User: Which surface of the ATP synthase epsilon chain does this minibinder cover?

Target: MAELNVDLVAADRKVWSGAAREVSAPSADGQIGILAGHTPLLAVLRPGTVKVSTAPGQVAVEARVTGGFVSVDGDVVTIVVDGIDEPSEAAHA

Starting binder: SEEEEKEELKELALELAEEQLKELGMDQAPYKIRDAITIASAQLALLLGGDEKKLIKAIKKVIKRAKGLDPNKEMREIVVEAAKMAKEIAAQ

In silico complex, binder last:
């Protein structure tokens, strides 16, 4: 099945890595959704919520970020954040 | 607002970095290197402001130094190294 390979990173640590179905990120131009097959993209993030979903209704990461960048190329998604507020919200069973 | 100004500077840097990567023949480099250069260019814009001539010169210097970055490292490490280059160049 078509999947994304996601790295969510801050300067000092890797916050989350894994396979996912969708990444939602607060782009400066609006909230964007990234699925497998997305064209290459590098976008600036504004303050808002990053969400990584592994299946419909299954959210691996939902965290507020203060800014950063999201990079997509060949189904590899890298989200580099300036700051991330609630790493403990990763308590999605 | 201050956040809107920072976003505009980052967007300007993304546009200029893409142009400079093409001009310097780095548009075929591994995506980790290209993206790290572009992210570092946004840091340059925050440090130097929106003067495009000054920013373009600094971005070219980052690109030339980034040719030595190792694409086999993790993205986080490459981004940090490129950001350090940007800070050093901006201080000159």
């Amino acid at each position: 099945m078509a999947e994304l390979n996601v790295d969510l990173v801050a300067a000092d640590r890797k916050v989350w890595s894994g396979a996912a179905r969708e990444v939602s990120a607060p782009s400066a131009d609006g909230q964007i959704g990234i699925l497998a097959g997305h064209t290459p993209l590098l976008a600036v993030l504004r303050p808002g919520t990053v969400k990584v979903s592994t299946a419909p209704g299954q959210v691996a990461v939902e965290a507020r970020v203060t800014g950063g960048f999201v990079s997509v190329d060949g189904d590899v998604v890298t989200i580099v954040v300036d700051g991330i507020d609630e790493p403990s919200e990763a308590a999605h069973a | 607002s201050e956040e809107e100004e920072k976003e505009e500077l980052k967007e300007l840097a993304l546009e200029l970095a893409e142009e400079q990567l093409k001009e310097l023949g780095m548009d075929q480099a591994p995506y980790k290197i290209r993206d790290a250069i572009t992210i570092a260019s946004a840091q340059l814009a925050l440090l130097l402001g929106g003067d495009e001539k000054k920013l373009i010169k600094a971005i070219k210097k980052v690109i030339k130094r980034a040719k030595g970055l190792d694409p086999n490292k993790e993205m986080r490490e490459i981004v940090v190294e490129a950001a350090k280059m940007a800070k050093e160049i901006a201080a000159q």

Model: It covers a face built mostly of strands, where the target's hydrophobic L42, V44 and F69 lie beside polar S71 and T78, bordered by charged K14, R46, D73 and D82. All structures and outcomes here are computed predictions, not laboratory measurements.

User: Taking the start as the running best, would L14W likely compromise its hold?

Model: Yes, the predicted hold is far weaker. Binder L14, on helix 1, rests against target V44 and F69. Tryptophan yields no reliable pose, perhaps because its rings are too bulky for that space.

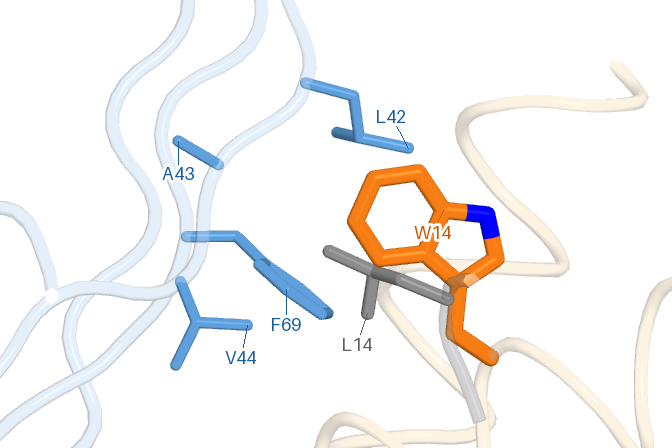
L14W near target L42, V44 and F69, with the old side chain gray, the new one orange and target residues blue. Here and below, any dashes link polar atoms that lie close in one sampled model; the description keeps to bonds found in a majority of the models.

User: Is the D35H candidate an improvement over the running best?

Model: No, it is predicted to be a large step backward. Binder D35, on helix 2, touches target L42 and hydrogen-bonds to S71. With histidine the binder has no convincing placement, suggesting that the ring cannot reproduce aspartate's compact polar fit.

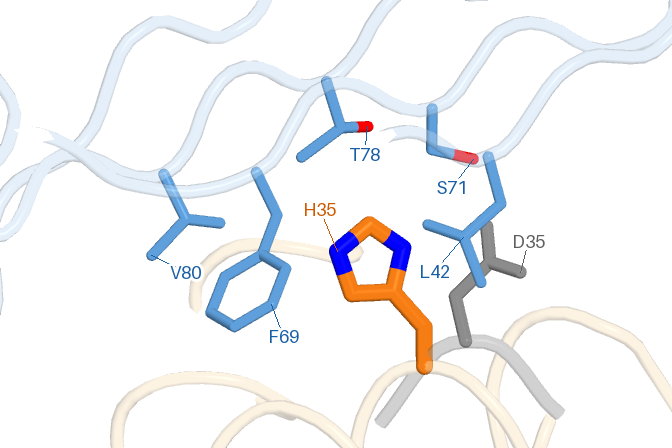
D35H near target L42, S71 and T78.

User: Describe how A42Y binds compared with the running best.

Model: It is expected to bind far more weakly. The binder's small A42 lies against target F69, probably leaving little room for tyrosine, and the candidate's pose is uncertain.

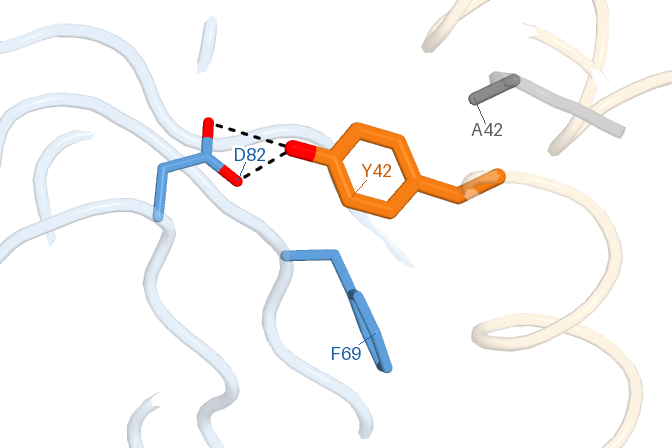
A42Y beside target F69 and D82.

User: Suppose R34E is introduced. What happens to binding?

Model: Predicted binding weakens sharply. Binder R34 forms a salt bridge with target D73. Glutamate would plausibly repel that aspartate, though there is no dependable pose to inspect.

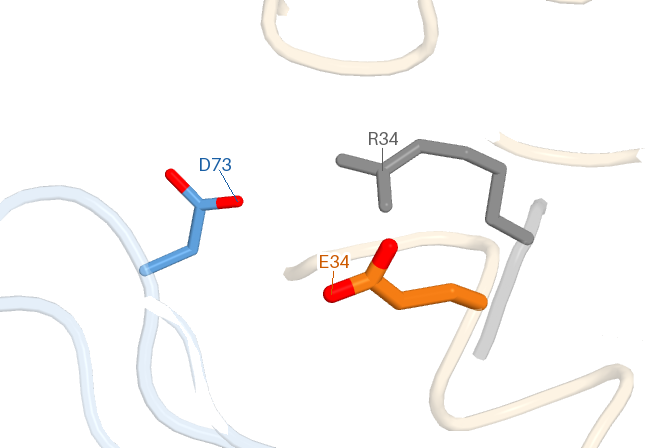
R34E beside target D73, overlaid on the earlier pose.

User: Claim: combining E7D, R34A and I39N makes a better binder. Agree or disagree?

Model: Disagree; modelled binding is far worse. In the running best, binder E7, R34 and I39 meet target R46, D73 and F69, respectively. The candidate has no trustworthy pose, and no single substitution can take the blame.

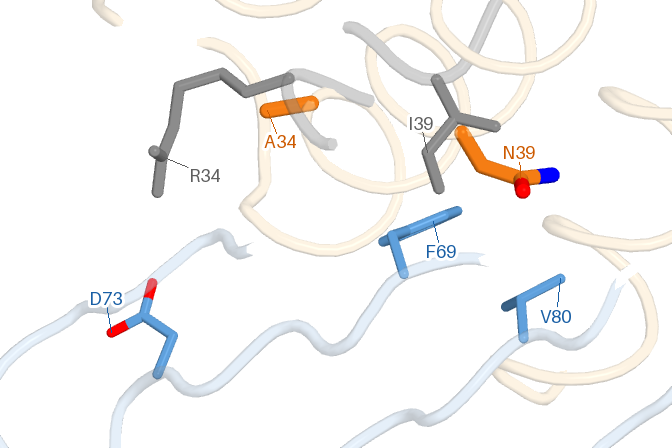
I39N and R34A near target F69, D73 and V80.

User: Would R34K likely loosen the binder's grip?

Model: Unlikely; the predicted grip stays about the same, and the start remains the running best. Lysine only grazes target D73, so the salt bridge appears dispensable. Read alongside R34E, this suggests that a compatible charge matters more than close pairing.

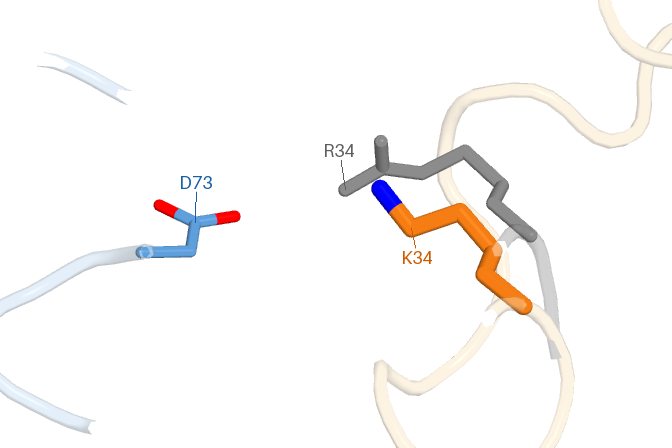
R34K beside target D73.

User: Does Y31K improve on the running best?

Model: Yes, it is a large predicted improvement and becomes the running best. Binder Y31 lies against target D73 and V76. Lysine contacts target P40, L41 and D73 and hydrogen-bonds to the backbones of L41 and V72. Its flexible, positive side chain probably suits backbone oxygens near an acidic residue. The gain comes even though binder R34 and E74 lose their salt bridges.

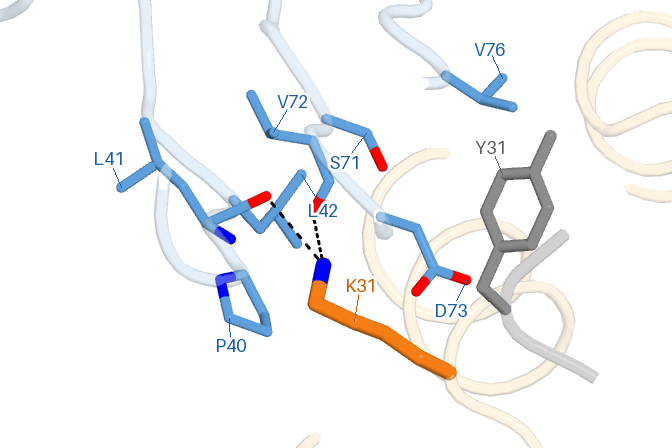
Y31K among target P40, L41, V72 and D73.

User: How does R76A bind compared with that running best?

Model: It is predicted to bind more tightly and is carried forward. Binder R76, on helix 4, touches target D7, V9 and K14, placing its positive charge near that of K14. Alanine still meets target D7 and K14, presumably without the repulsion. Binder I39 and V79 also gain contact with target V80.

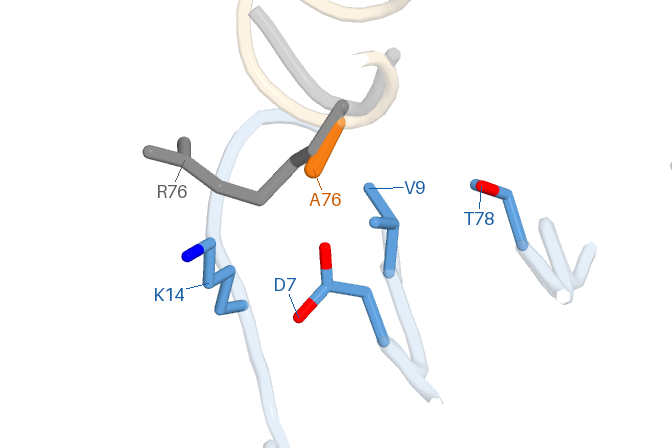
R76A near target D7, V9 and K14.

User: Suppose E7F, L14E and D35G go in together. What happens?

Model: Binding is expected to weaken greatly, and no clear pose emerges. The substitutions remove binder E7's salt bridge to target R46, put a charge where leucine meets target V44, and delete the side chain bonded to target S71. Any of these could contribute.

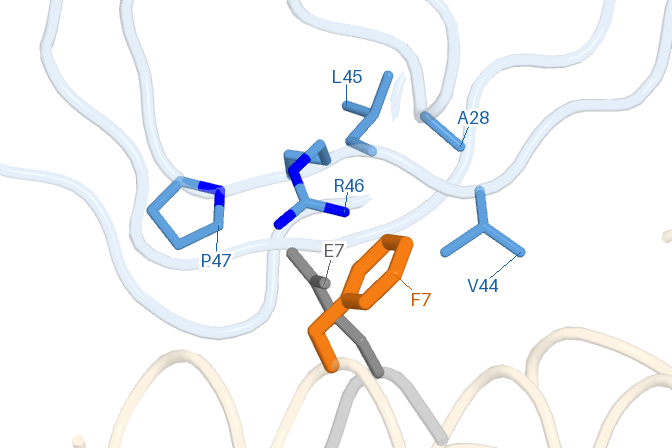
E7F near target V44, R46 and P47.

User: Claim: K10F binds better than the running best. Do you agree?

Model: No, its computed binding is worse. Both side chains contact target V44 and F69, but only lysine can form a salt bridge with D82. Binder K6 picks up a bridge to that aspartate, apparently without making up the loss.

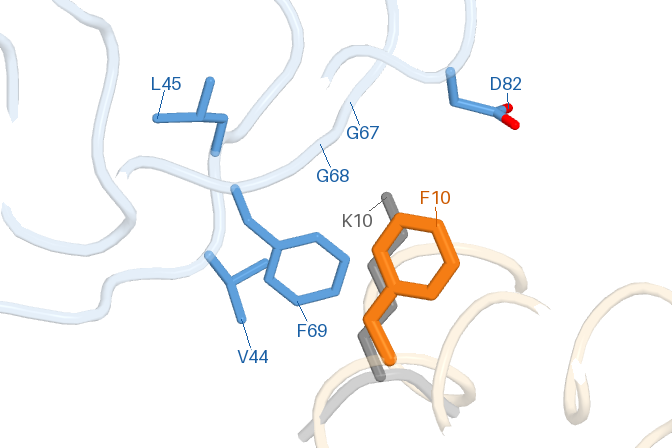
K10F near target V44, F69 and D82.

User: Would E3D, E11R and A76V together compromise the hold?

Model: Yes, the predicted hold weakens. Binder position 3 still touches target P47, and valine at 76 adds contact with target V9. Arginine at 11, however, gives up glutamate's contact with target V44 and sits near the target's positive R46. Repulsion is a plausible cause, but this candidate does not isolate it.

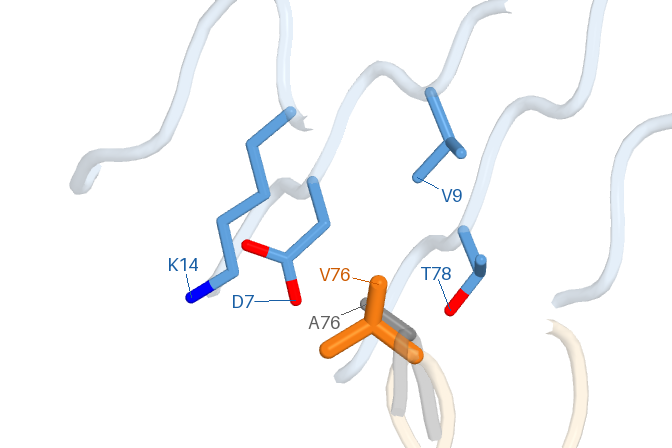
A76V near target D7, V9 and K14.

User: Is the candidate with E7D, D35A and I39V an improvement?

Model: No, it is a major predicted setback. Each substitution shortens an interface side chain: binder E7 pairs with target R46, D35 bonds to target S71, and I39 nestles against target L42, F69 and V80. The resulting pose is unreliable, and the individual effects cannot be separated.

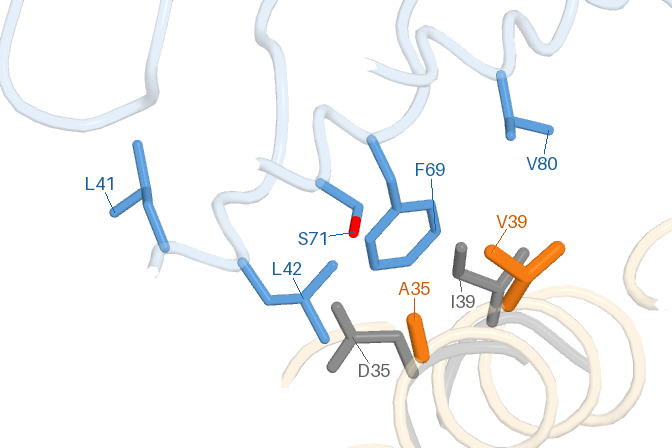
I39V and D35A near target L42, F69, S71 and V80, overlaid on the earlier pose.

User: Describe binding with T38Y, I39Y and A76Q, compared with the running best.

Model: Modelled binding is far tighter, making this the new running best. Binder Y38 keeps threonine's contact with target L42 and adds F69, while binder Y39 retains target F69 and V80 but leaves L42. Binder Q76 lies along target V9, R13 and K14 and hydrogen-bonds to the A11 backbone.

The pose also shifts, bringing binder L14 and E18 against target L42. The rings may cover the hydrophobic patch more fully, and glutamine offers hydrogen bonding without a positive charge, but the credit belongs to the set.

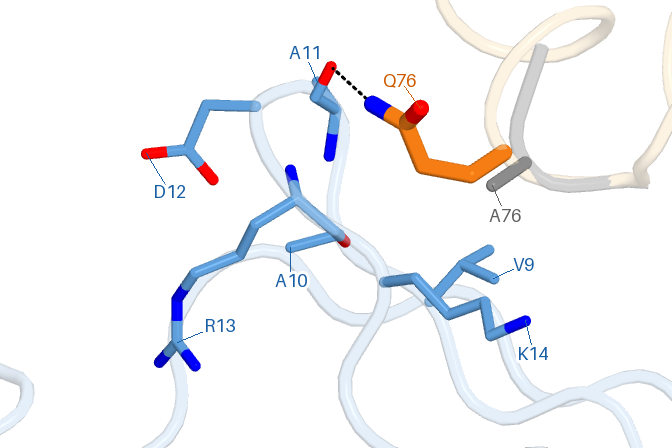
A76Q near target V9, A11, R13 and K14, with the old binder overlaid on the new pose.

User: Suppose E7W, Y38I and V80W are introduced. How does binding respond?

Model: Little change is predicted, so the running best stands. Binder W7 touches target R46 and P47 without glutamate's salt bridge, I38 still meets target L42 and F69, and W80 rests on target A11, which valine only brushes. Gains and losses may cancel, or each may be small.

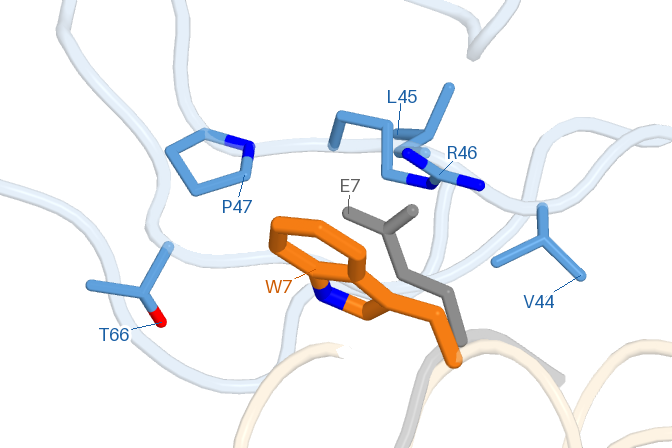
E7W near target V44, R46 and P47.

User: Claim: D35L makes a better binder. Agree or disagree?

Model: Disagree; predicted binding is far worse. Binder D35 now hydrogen-bonds to target S71 and T78. Leucine touches target F69 and T78 but cannot form those bonds, and binder K31 loses its own bonds to target S71. Hydrophobic contact seems a poor replacement for this polar network.

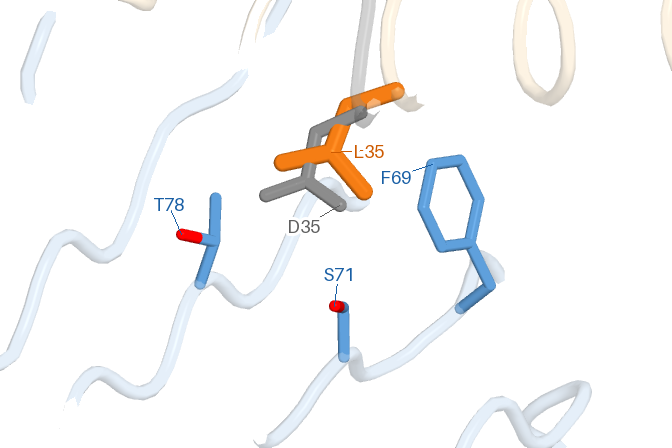
D35L near target F69, S71 and T78.

User: Would E3I likely compromise the hold?

Model: Unlikely; the computed hold is about the same, and the substitution is not kept. Binder E3 scarcely reaches target T66, whereas isoleucine settles against target P47. That contact brings no evident benefit, perhaps because it is peripheral.

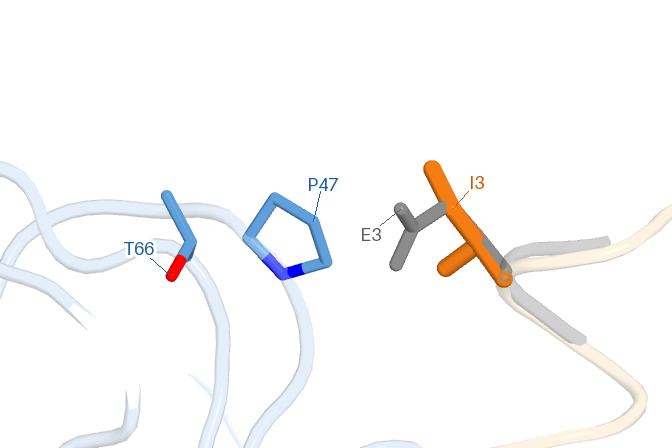
E3I near target P47 and T66.

User: Which design is best overall?

Model: The one carrying Y31K, T38Y, I39Y and R76Q, the last by way of alanine. It is predicted to bind far better than the start.

Its sequence: SEEEEKEELKELALELAEEQLKELGMDQAPKKIRDAIYYASAQLALLLGGDEKKLIKAIKKVIKRAKGLDPNKEMQEIVVEAAKMAKEIAAQ

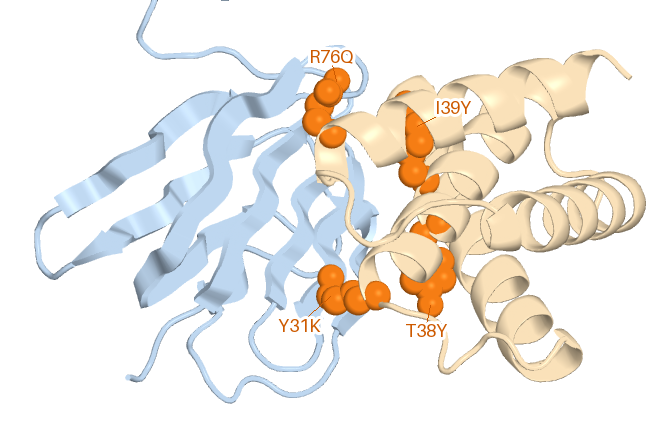
The whole final complex, with the target pale blue, the binder pale orange and side chains that differ from the start as orange spheres.

User: What does this target want from a binder?

Model: The predictions favor a helix 2 that combines polar anchors with hydrophobic cover. Binder K31 and D35 supply hydrogen bonds around target S71 and T78, while tyrosines at 38 and 39 cover target L42, F69 and V80. The tyrosines are supported only as part of a combination, and isoleucine may also serve at 38.

On helix 1, they favor leucine at 14 against target L42 and V44, and lysine at 10 paired with target D82. Binder position 34 accepts arginine or lysine, and 76 appears to prefer an uncharged side chain beside target K14. Binder position 3 tolerates either glutamate or isoleucine.

The predictions argue against bulky rings at binder positions 14 and 42, negative charge at 34, and replacing D35. More tentatively, they also discourage a positive charge at 11, near target R46.